Biochemist: What is the target, and where does the antibody sit?

Structural biologist: It is a cupin type-2 domain-containing protein from the Bacteroidota/Chlorobiota group, possibly just one domain. The antibody Fv is modelled against several strands and their neighbouring loops. All structures and binding effects here are computed, not measured.

Biochemist: The target sequence is: MIVNNIFENLSDLDLSDEYIEKIFEGENVYVERIVSKAHCTKPGEWLKQELNEWVIVLSGRAVLSFEGEPDVKLKSGDYIFIPAHKLHRVKETSSEPNCVWLTFFFK

The starting Fv is: VH: QVQLVQSGGEVKKPGASVKVSCKASGYTFTNYSISWVRQAPGQGLEWMGWINPENGFTNYEQKFQGRVTMTTDTSTGTAYMELRSLTSDDTAVYYCARGLYNEKNKGFDYFLAVWGQGTTVTVSS VL: DIQLTQSPDSLAVSLGERATINCKSSQSLLRMASSKAFLAWYQQKPGQPPKLLIYWATTRASGVPDRFSGSGSGTDFTLTISSLQAEDVAVYYCQQHYGLSYTFGGGTKVDIK

A model of the two together, with the target as the first chain:
Amino acid sequence: MIVNNIFENLSDLDLSDEYIEKIFEGENVYVERIVSKAHCTKPGEWLKQELNEWVIVLSGRAVLSFEGEPDVKLKSGDYIFIPAHKLHRVKETSSEPNCVWLTFFFK
Amino acid sequence: QVQLVQSGGEVKKPGASVKVSCKASGYTFTNYSISWVRQAPGQGLEWMGWINPENGFTNYEQKFQGRVTMTTDTSTGTAYMELRSLTSDDTAVYYCARGLYNEKNKGFDYFLAVWGQGTTVTVSS
Amino acid sequence: DIQLTQSPDSLAVSLGERATINCKSSQSLLRMASSKAFLAWYQQKPGQPPKLLIYWATTRASGVPDRFSGSGSGTDFTLTISSLQAEDVAVYYCQQHYGLSYTFGGGTKVDIK
Repeated sequence: MIVNNIFENLSDLDLSDEYIEKIFEGENVYVERIVSKAHCTKPGEWLKQELNEWVIVLSGRAVLSFEGEPDVKLKSGDYIFIPAHKLHRVKETSSEPNCVWLTFFFK
Repeated sequence: QVQLVQSGGEVKKPGASVKVSCKASGYTFTNYSISWVRQAPGQGLEWMGWINPENGFTNYEQKFQGRVTMTTDTSTGTAYMELRSLTSDDTAVYYCARGLYNEKNKGFDYFLAVWGQGTTVTVSS
Repeated sequence: DIQLTQSPDSLAVSLGERATINCKSSQSLLRMASSKAFLAWYQQKPGQPPKLLIYWATTRASGVPDRFSGSGSGTDFTLTISSLQAEDVAVYYCQQHYGLSYTFGGGTKVDIK
């Protein structure tokens, strides 16, 4: 059995843009480690995806915006479910510490 | 240096099965998934699925679910794709492919950076 | 299921002139706060396997000449060949790696005219 740690090698990452790493592929799901350093979704752009998303902030902080709804603040340990096709964007992510996400995308 | 070398072309009758091999070299085989892509004569590329050699997990495009089996032999660094119940519509070149190199993770990379030479499968009565 | 629609199906471009190929996705290919879209471009010459040209929508793969550039936003993407050379005669495909299935566009054949 190989044990991996989601917090390993964070200082080695190129964070000029948001870092995205697929860490597991399953039949109807994949899992990503995502690391943000004050990155945000480009102003005026919205995310809409055909997969359901379950996401947890493991370190740092973030703010998510949903069209026509109040912003959602996430701190370390907070998780949220984003249904398929729901418009959202990442409004803000922390940089000290960086925001570490674990994200599940599934049918 | 990094290479995917595929088995030779095959001629099959309708209803038969074909098993194409893809021998990997020049990298740690279990660190990357292998995708299979086919191309019928004069047609575009069609992604068939992938296999993760680390754990044996597969993901098949729905069109092929139930007819395709992808396997690996980690001792030889070889991926296999078997397609059953062949019809003339399965006449195509079949490619194996591997993702981009990523020094920061051990596999599960994106896009198709390394391709095999292709294996022509002809299905005719 | 993510559909990619390429246009045109074919084009003929004089040597040294600009070729422009479009790819439209049925949904955004952006994830989280990244500016990187889950889209790649491939070149395929007759009798050869595809060759990766552009990944993350805009990043040239190693060894790809500067005349190739990718651009676009979440759903609309463009491959541009700024000055077409004889060796650029090929079919070009977009592919997405955003979803569970890694679908290709239908392809665009580029010829010299």

How are residues named?

Structural biologist: Numbering is sequential along each chain. H: and L: mark the heavy and light chains, and target residues have no prefix. Each trial is compared with the template, the best design so far.

Biochemist: What happens with H:Phe57 to Arg and H:Tyr110 to Arg?

Structural biologist: The predicted effect is negative. In CDR-H2, H:Arg57 still lies against Phe24. In CDR-H3, H:Arg110 forms a salt bridge with Glu25 but gives up the tyrosine's packing on Lys22 and hydrogen bond to Glu32, apparently a poor exchange.

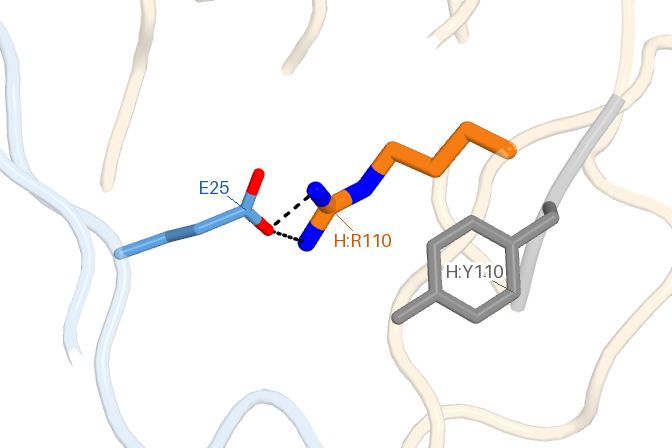
H:Tyr110 to Arg near Glu25, with the old binder laid onto the new pose, the old side chain gray, the new orange and target residues blue. Only one of the repeated predictions is pictured each time, with dashes for its possible hydrogen bonds; the description keeps to bonds found in a majority of the models.

Biochemist: And L:Ser35 to Arg with L:Gly99 to Asn?

Structural biologist: That pair is predicted to bind better and becomes the template. In CDR-L1, L:Arg35 keeps the backbone hydrogen bond to Asp17 and trades serine's side-chain bond for contacts with Lys42 and the Cys40 backbone. In CDR-L3, glycine only grazed Tyr30, whereas L:Asn99 hydrogen-bonds to Glu50. Longer reach may help at either position.

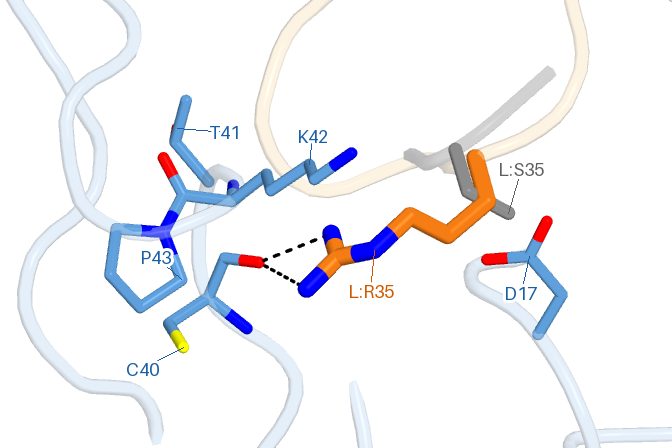
L:Ser35 to Arg, with Asp17, Cys40 and Lys42.

Biochemist: What about H:Lys106 to Thr and L:Ser34 to Glu?

Structural biologist: This scores far below the template. Either residue at H:106 hardly meets the target. L:Ser34 hydrogen-bonded to Asp17 and Glu18, but glutamate loses both bonds and puts a negative charge beside Asp17, so repulsion is a likely cause.

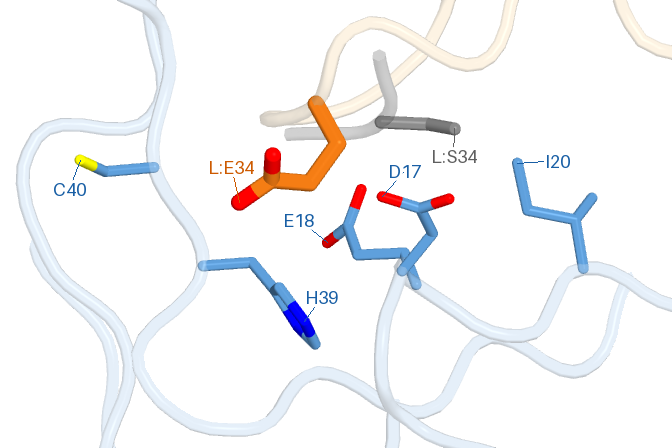
L:Ser34 to Glu, with Asp17 and Glu18.

Biochemist: How do L:Ala33 to Val and L:Leu100 to Tyr fare?

Structural biologist: The design is much less likely to bind, by the model, which finds no reliable placement. L:Ala33 nestled against His39, Cys40 and Val90, and L:Leu100 against Tyr30, Leu51 and their neighbours. Either larger residue might crowd its site, but the new contacts are unknown.

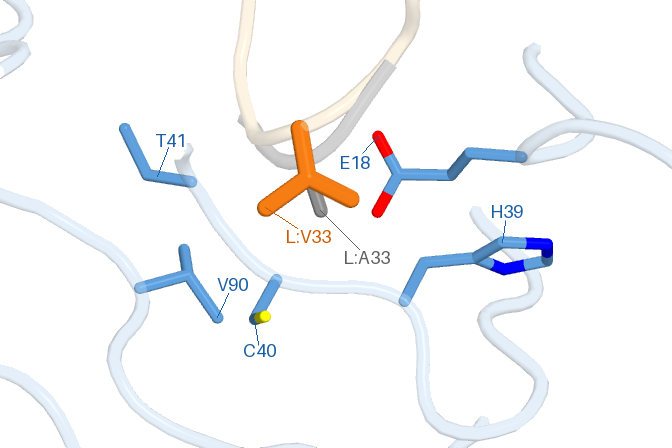
L:Ala33 to Val, with His39, Cys40 and Val90.

Biochemist: Take H:Glu54 to Tyr, H:Asp109 to Ser and L:Ser34 to Ala.

Structural biologist: Together they score above the template and replace it. H:54 has no lasting contact before or after, and H:109 loses a backbone bond to Lys22. L:Ala34 drops the bond to Asp17 but keeps the backbone bond to Glu18. The contacts don't explain the gain, though shedding two negative charges may suit this acidic surface.

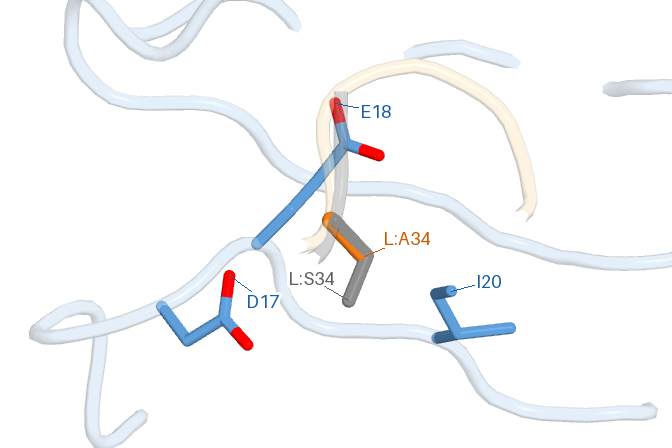
L:Ser34 to Ala, with Asp17 and Glu18.

Biochemist: What of L:Arg35 to Tyr, L:Phe38 to Leu and L:Asn99 to Leu?

Structural biologist: They are predicted to bind much worse. L:Tyr35 still rests on Lys42 but loses the bonds to Asp17 and Cys40. L:Leu38 no longer reaches Ile20, and L:Leu99 keeps contact with Leu51 but cannot hydrogen-bond to Glu50. Any of these losses could contribute.

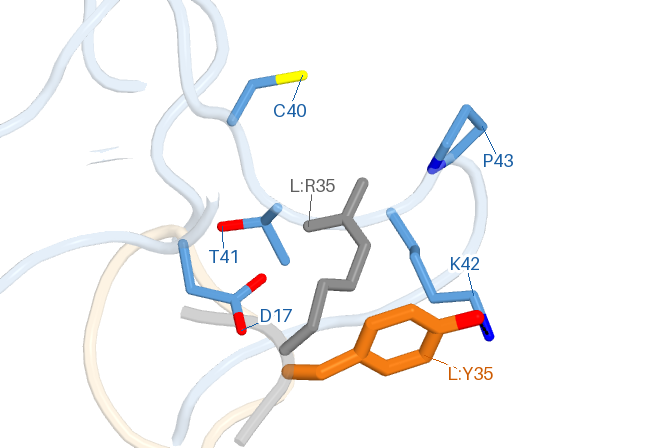
L:Arg35 to Tyr, with Asp17, Cys40 and Lys42.

Biochemist: And H:Tyr54 to Phe with H:Asn105 to His?

Structural biologist: The predicted effect is neutral, so the template stays. Neither ring at H:54 holds a contact. H:His105 lies against Glu21 as asparagine did, but lacks its hydrogen bond to Tyr19, suggesting that bond matters little.

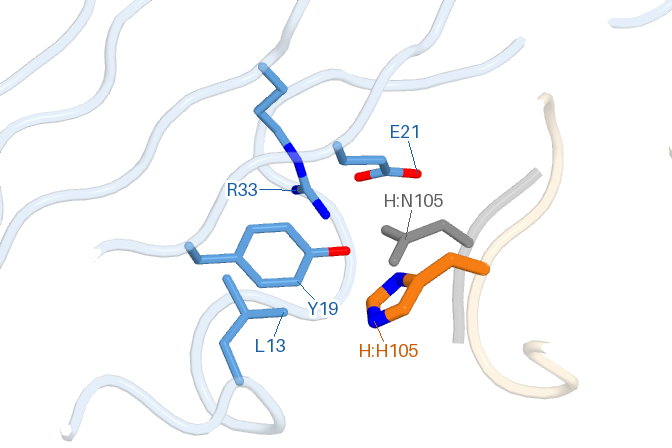
H:Asn105 to His, with Tyr19 and Glu21.

Biochemist: What does L:Ala33 to Tyr do alongside L:Arg35 to Ser?

Structural biologist: The predicted effect is strongly negative. L:Tyr33 lies against Glu18 and leaves alanine's niche by His39, Cys40 and Val90, presumably being too large. L:Ser35 loses arginine's bonds and only brushes Lys42. Neighbouring L:Met32 also loses its backbone bond to Thr41.

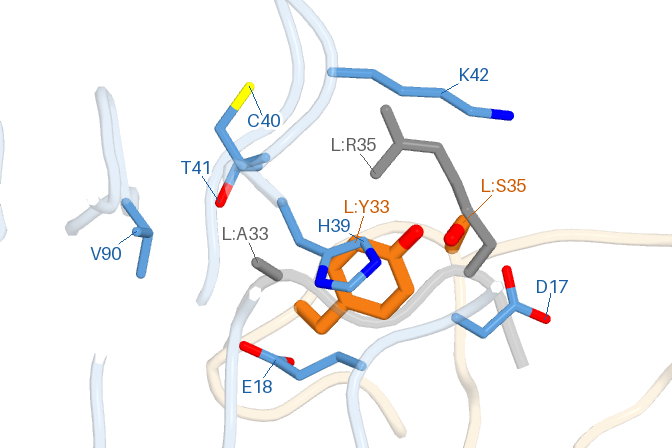
L:Ala33 to Tyr and L:Arg35 to Ser, with His39, Cys40, Lys42 and Val90.

Biochemist: How about H:Ser33 to Arg, H:Gly107 to Ser and H:Tyr110 to Ile?

Structural biologist: The model makes this far less likely to bind. In CDR-H1, H:Arg33 turns a glancing contact with Glu25 into a salt bridge, while H:107 stays clear of the target. H:Ile110 loses tyrosine's contacts with Ile20, Lys22 and Glu32, and H:Phe108 leaves Ile23 and Phe24. The salt bridge seemingly cannot offset a loosened CDR-H3.

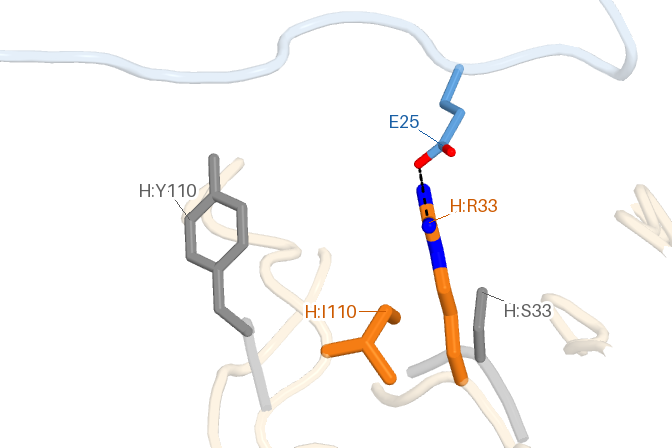
H:Tyr110 to Ile and H:Ser33 to Arg near Glu25, with the old binder laid onto the new pose.

Biochemist: And L:Asn99 to Tyr with L:Tyr102 to Phe?

Structural biologist: These score below the template. L:Tyr99 spreads over Gln49, Glu50 and Leu51, bonding to the backbone of Glu50 instead of its side chain. L:Phe102 lacks the hydroxyl that bonded to Lys22 and Glu25, which may outweigh the added packing.

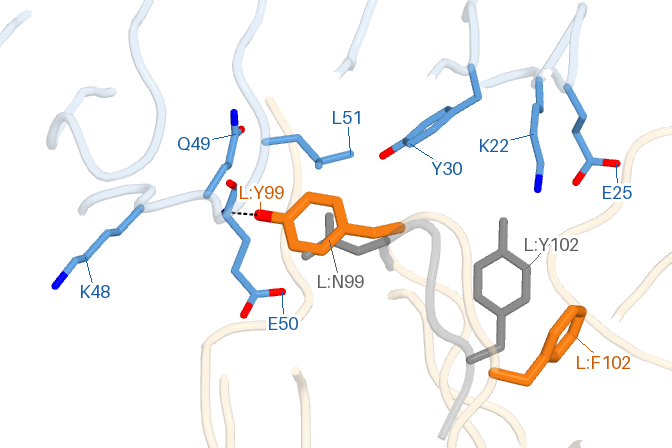
L:Asn99 to Tyr and L:Tyr102 to Phe, with Lys22, Glu25, Gln49, Glu50 and Leu51.

Biochemist: What comes of L:Gln27 to Thr and L:Asn99 to Gly?

Structural biologist: Binding is predicted to be worse. L:Thr27 bonds to the backbone of Lys48, which glutamine only skimmed. L:Gly99 makes a backbone bond to Tyr30 but gives up Glu50 and Leu51. This fits asparagine being useful, without isolating it.

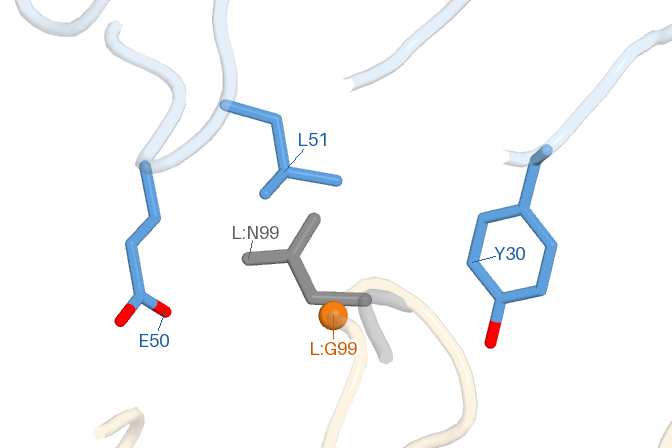
L:Asn99 to Gly, with Tyr30, Glu50 and Leu51.

Biochemist: What about H:Tyr110 to Arg, now with L:Ala33 to Thr?

Structural biologist: It scores far below the template, and the model cannot settle on a complex. The pair removes the ring lying on Ile20 and Lys22 and puts a branched residue in alanine's niche. Either could be responsible, but there are no dependable new contacts to inspect.

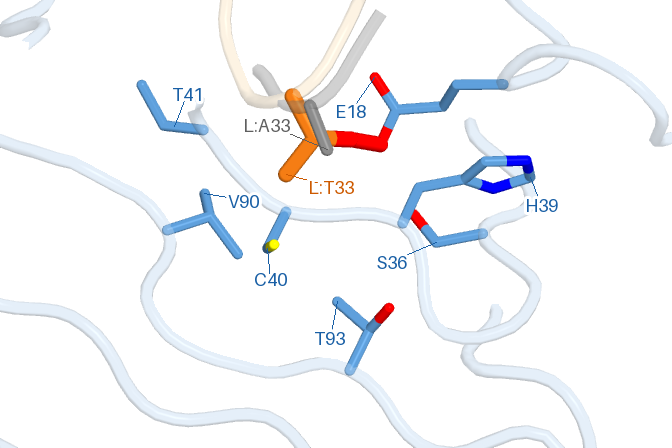
L:Ala33 to Thr, with His39, Cys40 and Val90.

Biochemist: And H:Asn52 to Tyr with H:Gly107 to Ser?

Structural biologist: The predicted effect is large and negative. H:Tyr52 loses asparagine's bond to the Glu25 backbone and scarcely meets the target. H:Ser107 now touches Glu21, but H:Phe108 leaves Ile23, Phe24 and Glu25. Both trials with H:Ser107 loosen that ring, so glycine may permit the loop shape it needs.

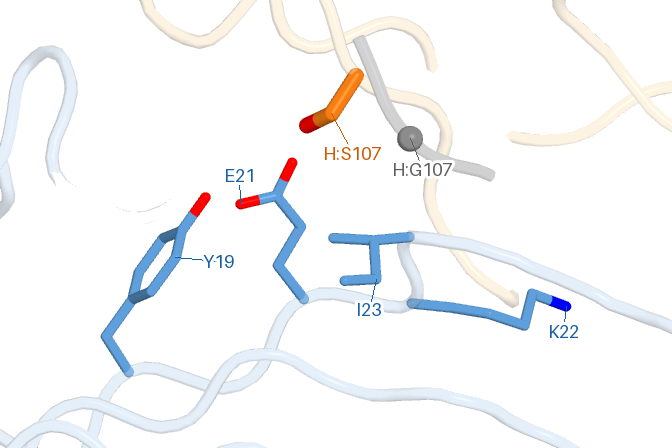
H:Gly107 to Ser, with Glu21, Lys22 and Ile23.

Biochemist: How do H:Glu103 to Gly and L:Leu30 to Ala do?

Structural biologist: This design is more likely to bind, by the model, and becomes the template. H:103 has no stable contact either way, and L:30 only skims Leu47, no longer Glu45. Elsewhere, H:Ser109 gains a backbone bond to Lys22 and L:Gln27 a bond to Glu50, while L:Tyr102 loses Lys22. The benefit may be indirect, through loop shape or reduced negative charge.

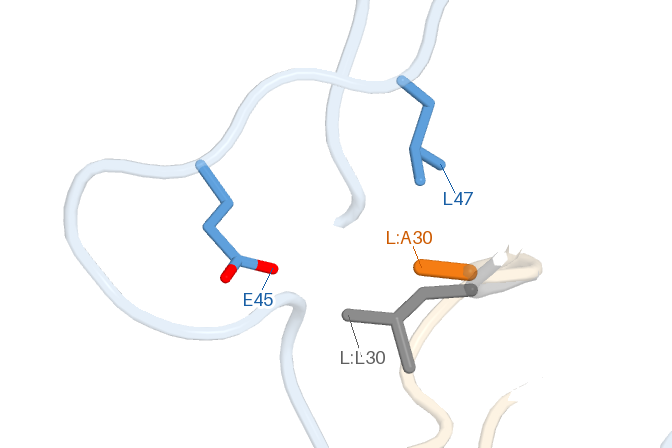
L:Leu30 to Ala, with Glu45 and Leu47.

Biochemist: What about L:Arg35 to Phe and L:Leu100 to Asp?

Structural biologist: They are predicted to bind far worse. L:Phe35 loses arginine's contacts and merely grazes Cys40. L:Asp100 gives up leucine's packing against Glu25, Asn28, Tyr30, Leu51 and Lys107. A short, charged side chain probably suits that partly hydrophobic patch poorly.

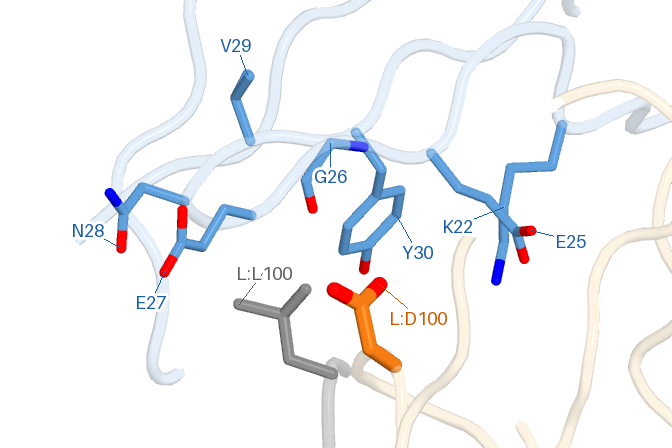
L:Leu100 to Asp, with Glu25, Asn28 and Tyr30.

Biochemist: And L:Arg35 to Asn with L:Tyr102 to Gln?

Structural biologist: The pair scores far below the template. L:Asn35 keeps the backbone bond to Asp17 but loses Cys40 and Lys42, and L:Gln102 loses the bond to Glu25. Both are polar, yet presumably too short.

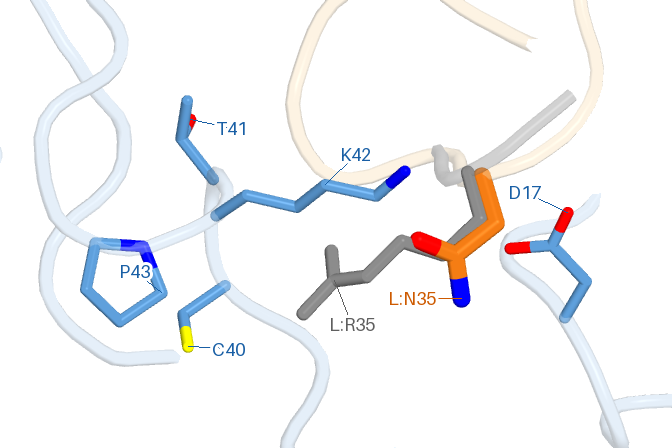
L:Arg35 to Asn, with Asp17, Cys40 and Lys42.

Biochemist: Which design is best overall?

Structural biologist: The one carrying H:Tyr54, H:Gly103, H:Ser109, L:Ala30, L:Ala34, L:Arg35 and L:Asn99. It is predicted to bind far better than the start, with a confidently modelled interface. Its sequence is: VH: QVQLVQSGGEVKKPGASVKVSCKASGYTFTNYSISWVRQAPGQGLEWMGWINPYNGFTNYEQKFQGRVTMTTDTSTGTAYMELRSLTSDDTAVYYCARGLYNGKNKGFSYFLAVWGQGTTVTVSS VL: DIQLTQSPDSLAVSLGERATINCKSSQSLARMAARKAFLAWYQQKPGQPPKLLIYWATTRASGVPDRFSGSGSGTDFTLTISSLQAEDVAVYYCQQHYNLSYTFGGGTKVDIK

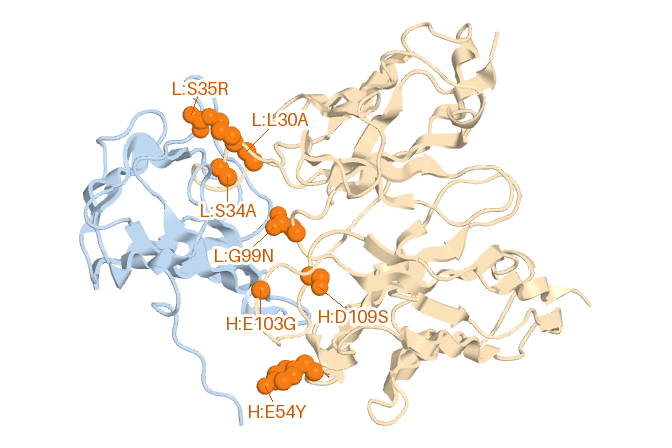
The final complex, with the target pale blue, the binder pale orange and side chains that differ from the start as orange spheres.

Biochemist: So what does this target want from a binder?

Structural biologist: Mutations always came in groups, so individual preferences are inferences. In CDR-L1, the predictions favor tiny L:Ala33 against His39, Cys40 and Val90, a small uncharged residue at L:34, and long L:Arg35 reaching Cys40 and Lys42. Beside them, L:Arg31 pairs with Glu32 and L:Met32 rests on Ile34 and Trp101, though neither is varied.

In CDR-L3, they favor polar L:Asn99 near Glu50, although its bond does not persist in the final model, hydrophobic L:Leu100 on Tyr30 and Leu51, and the L:Tyr102 hydroxyl at Glu25. In CDR-H3, they favor flexible H:Gly107, with aromatic H:Phe108 and H:Tyr110 along the Lys22 strand.

They argue against bulk at L:33, acidic residues at L:34 or L:100, and trading the H:Tyr110 contacts for a salt bridge to Glu25.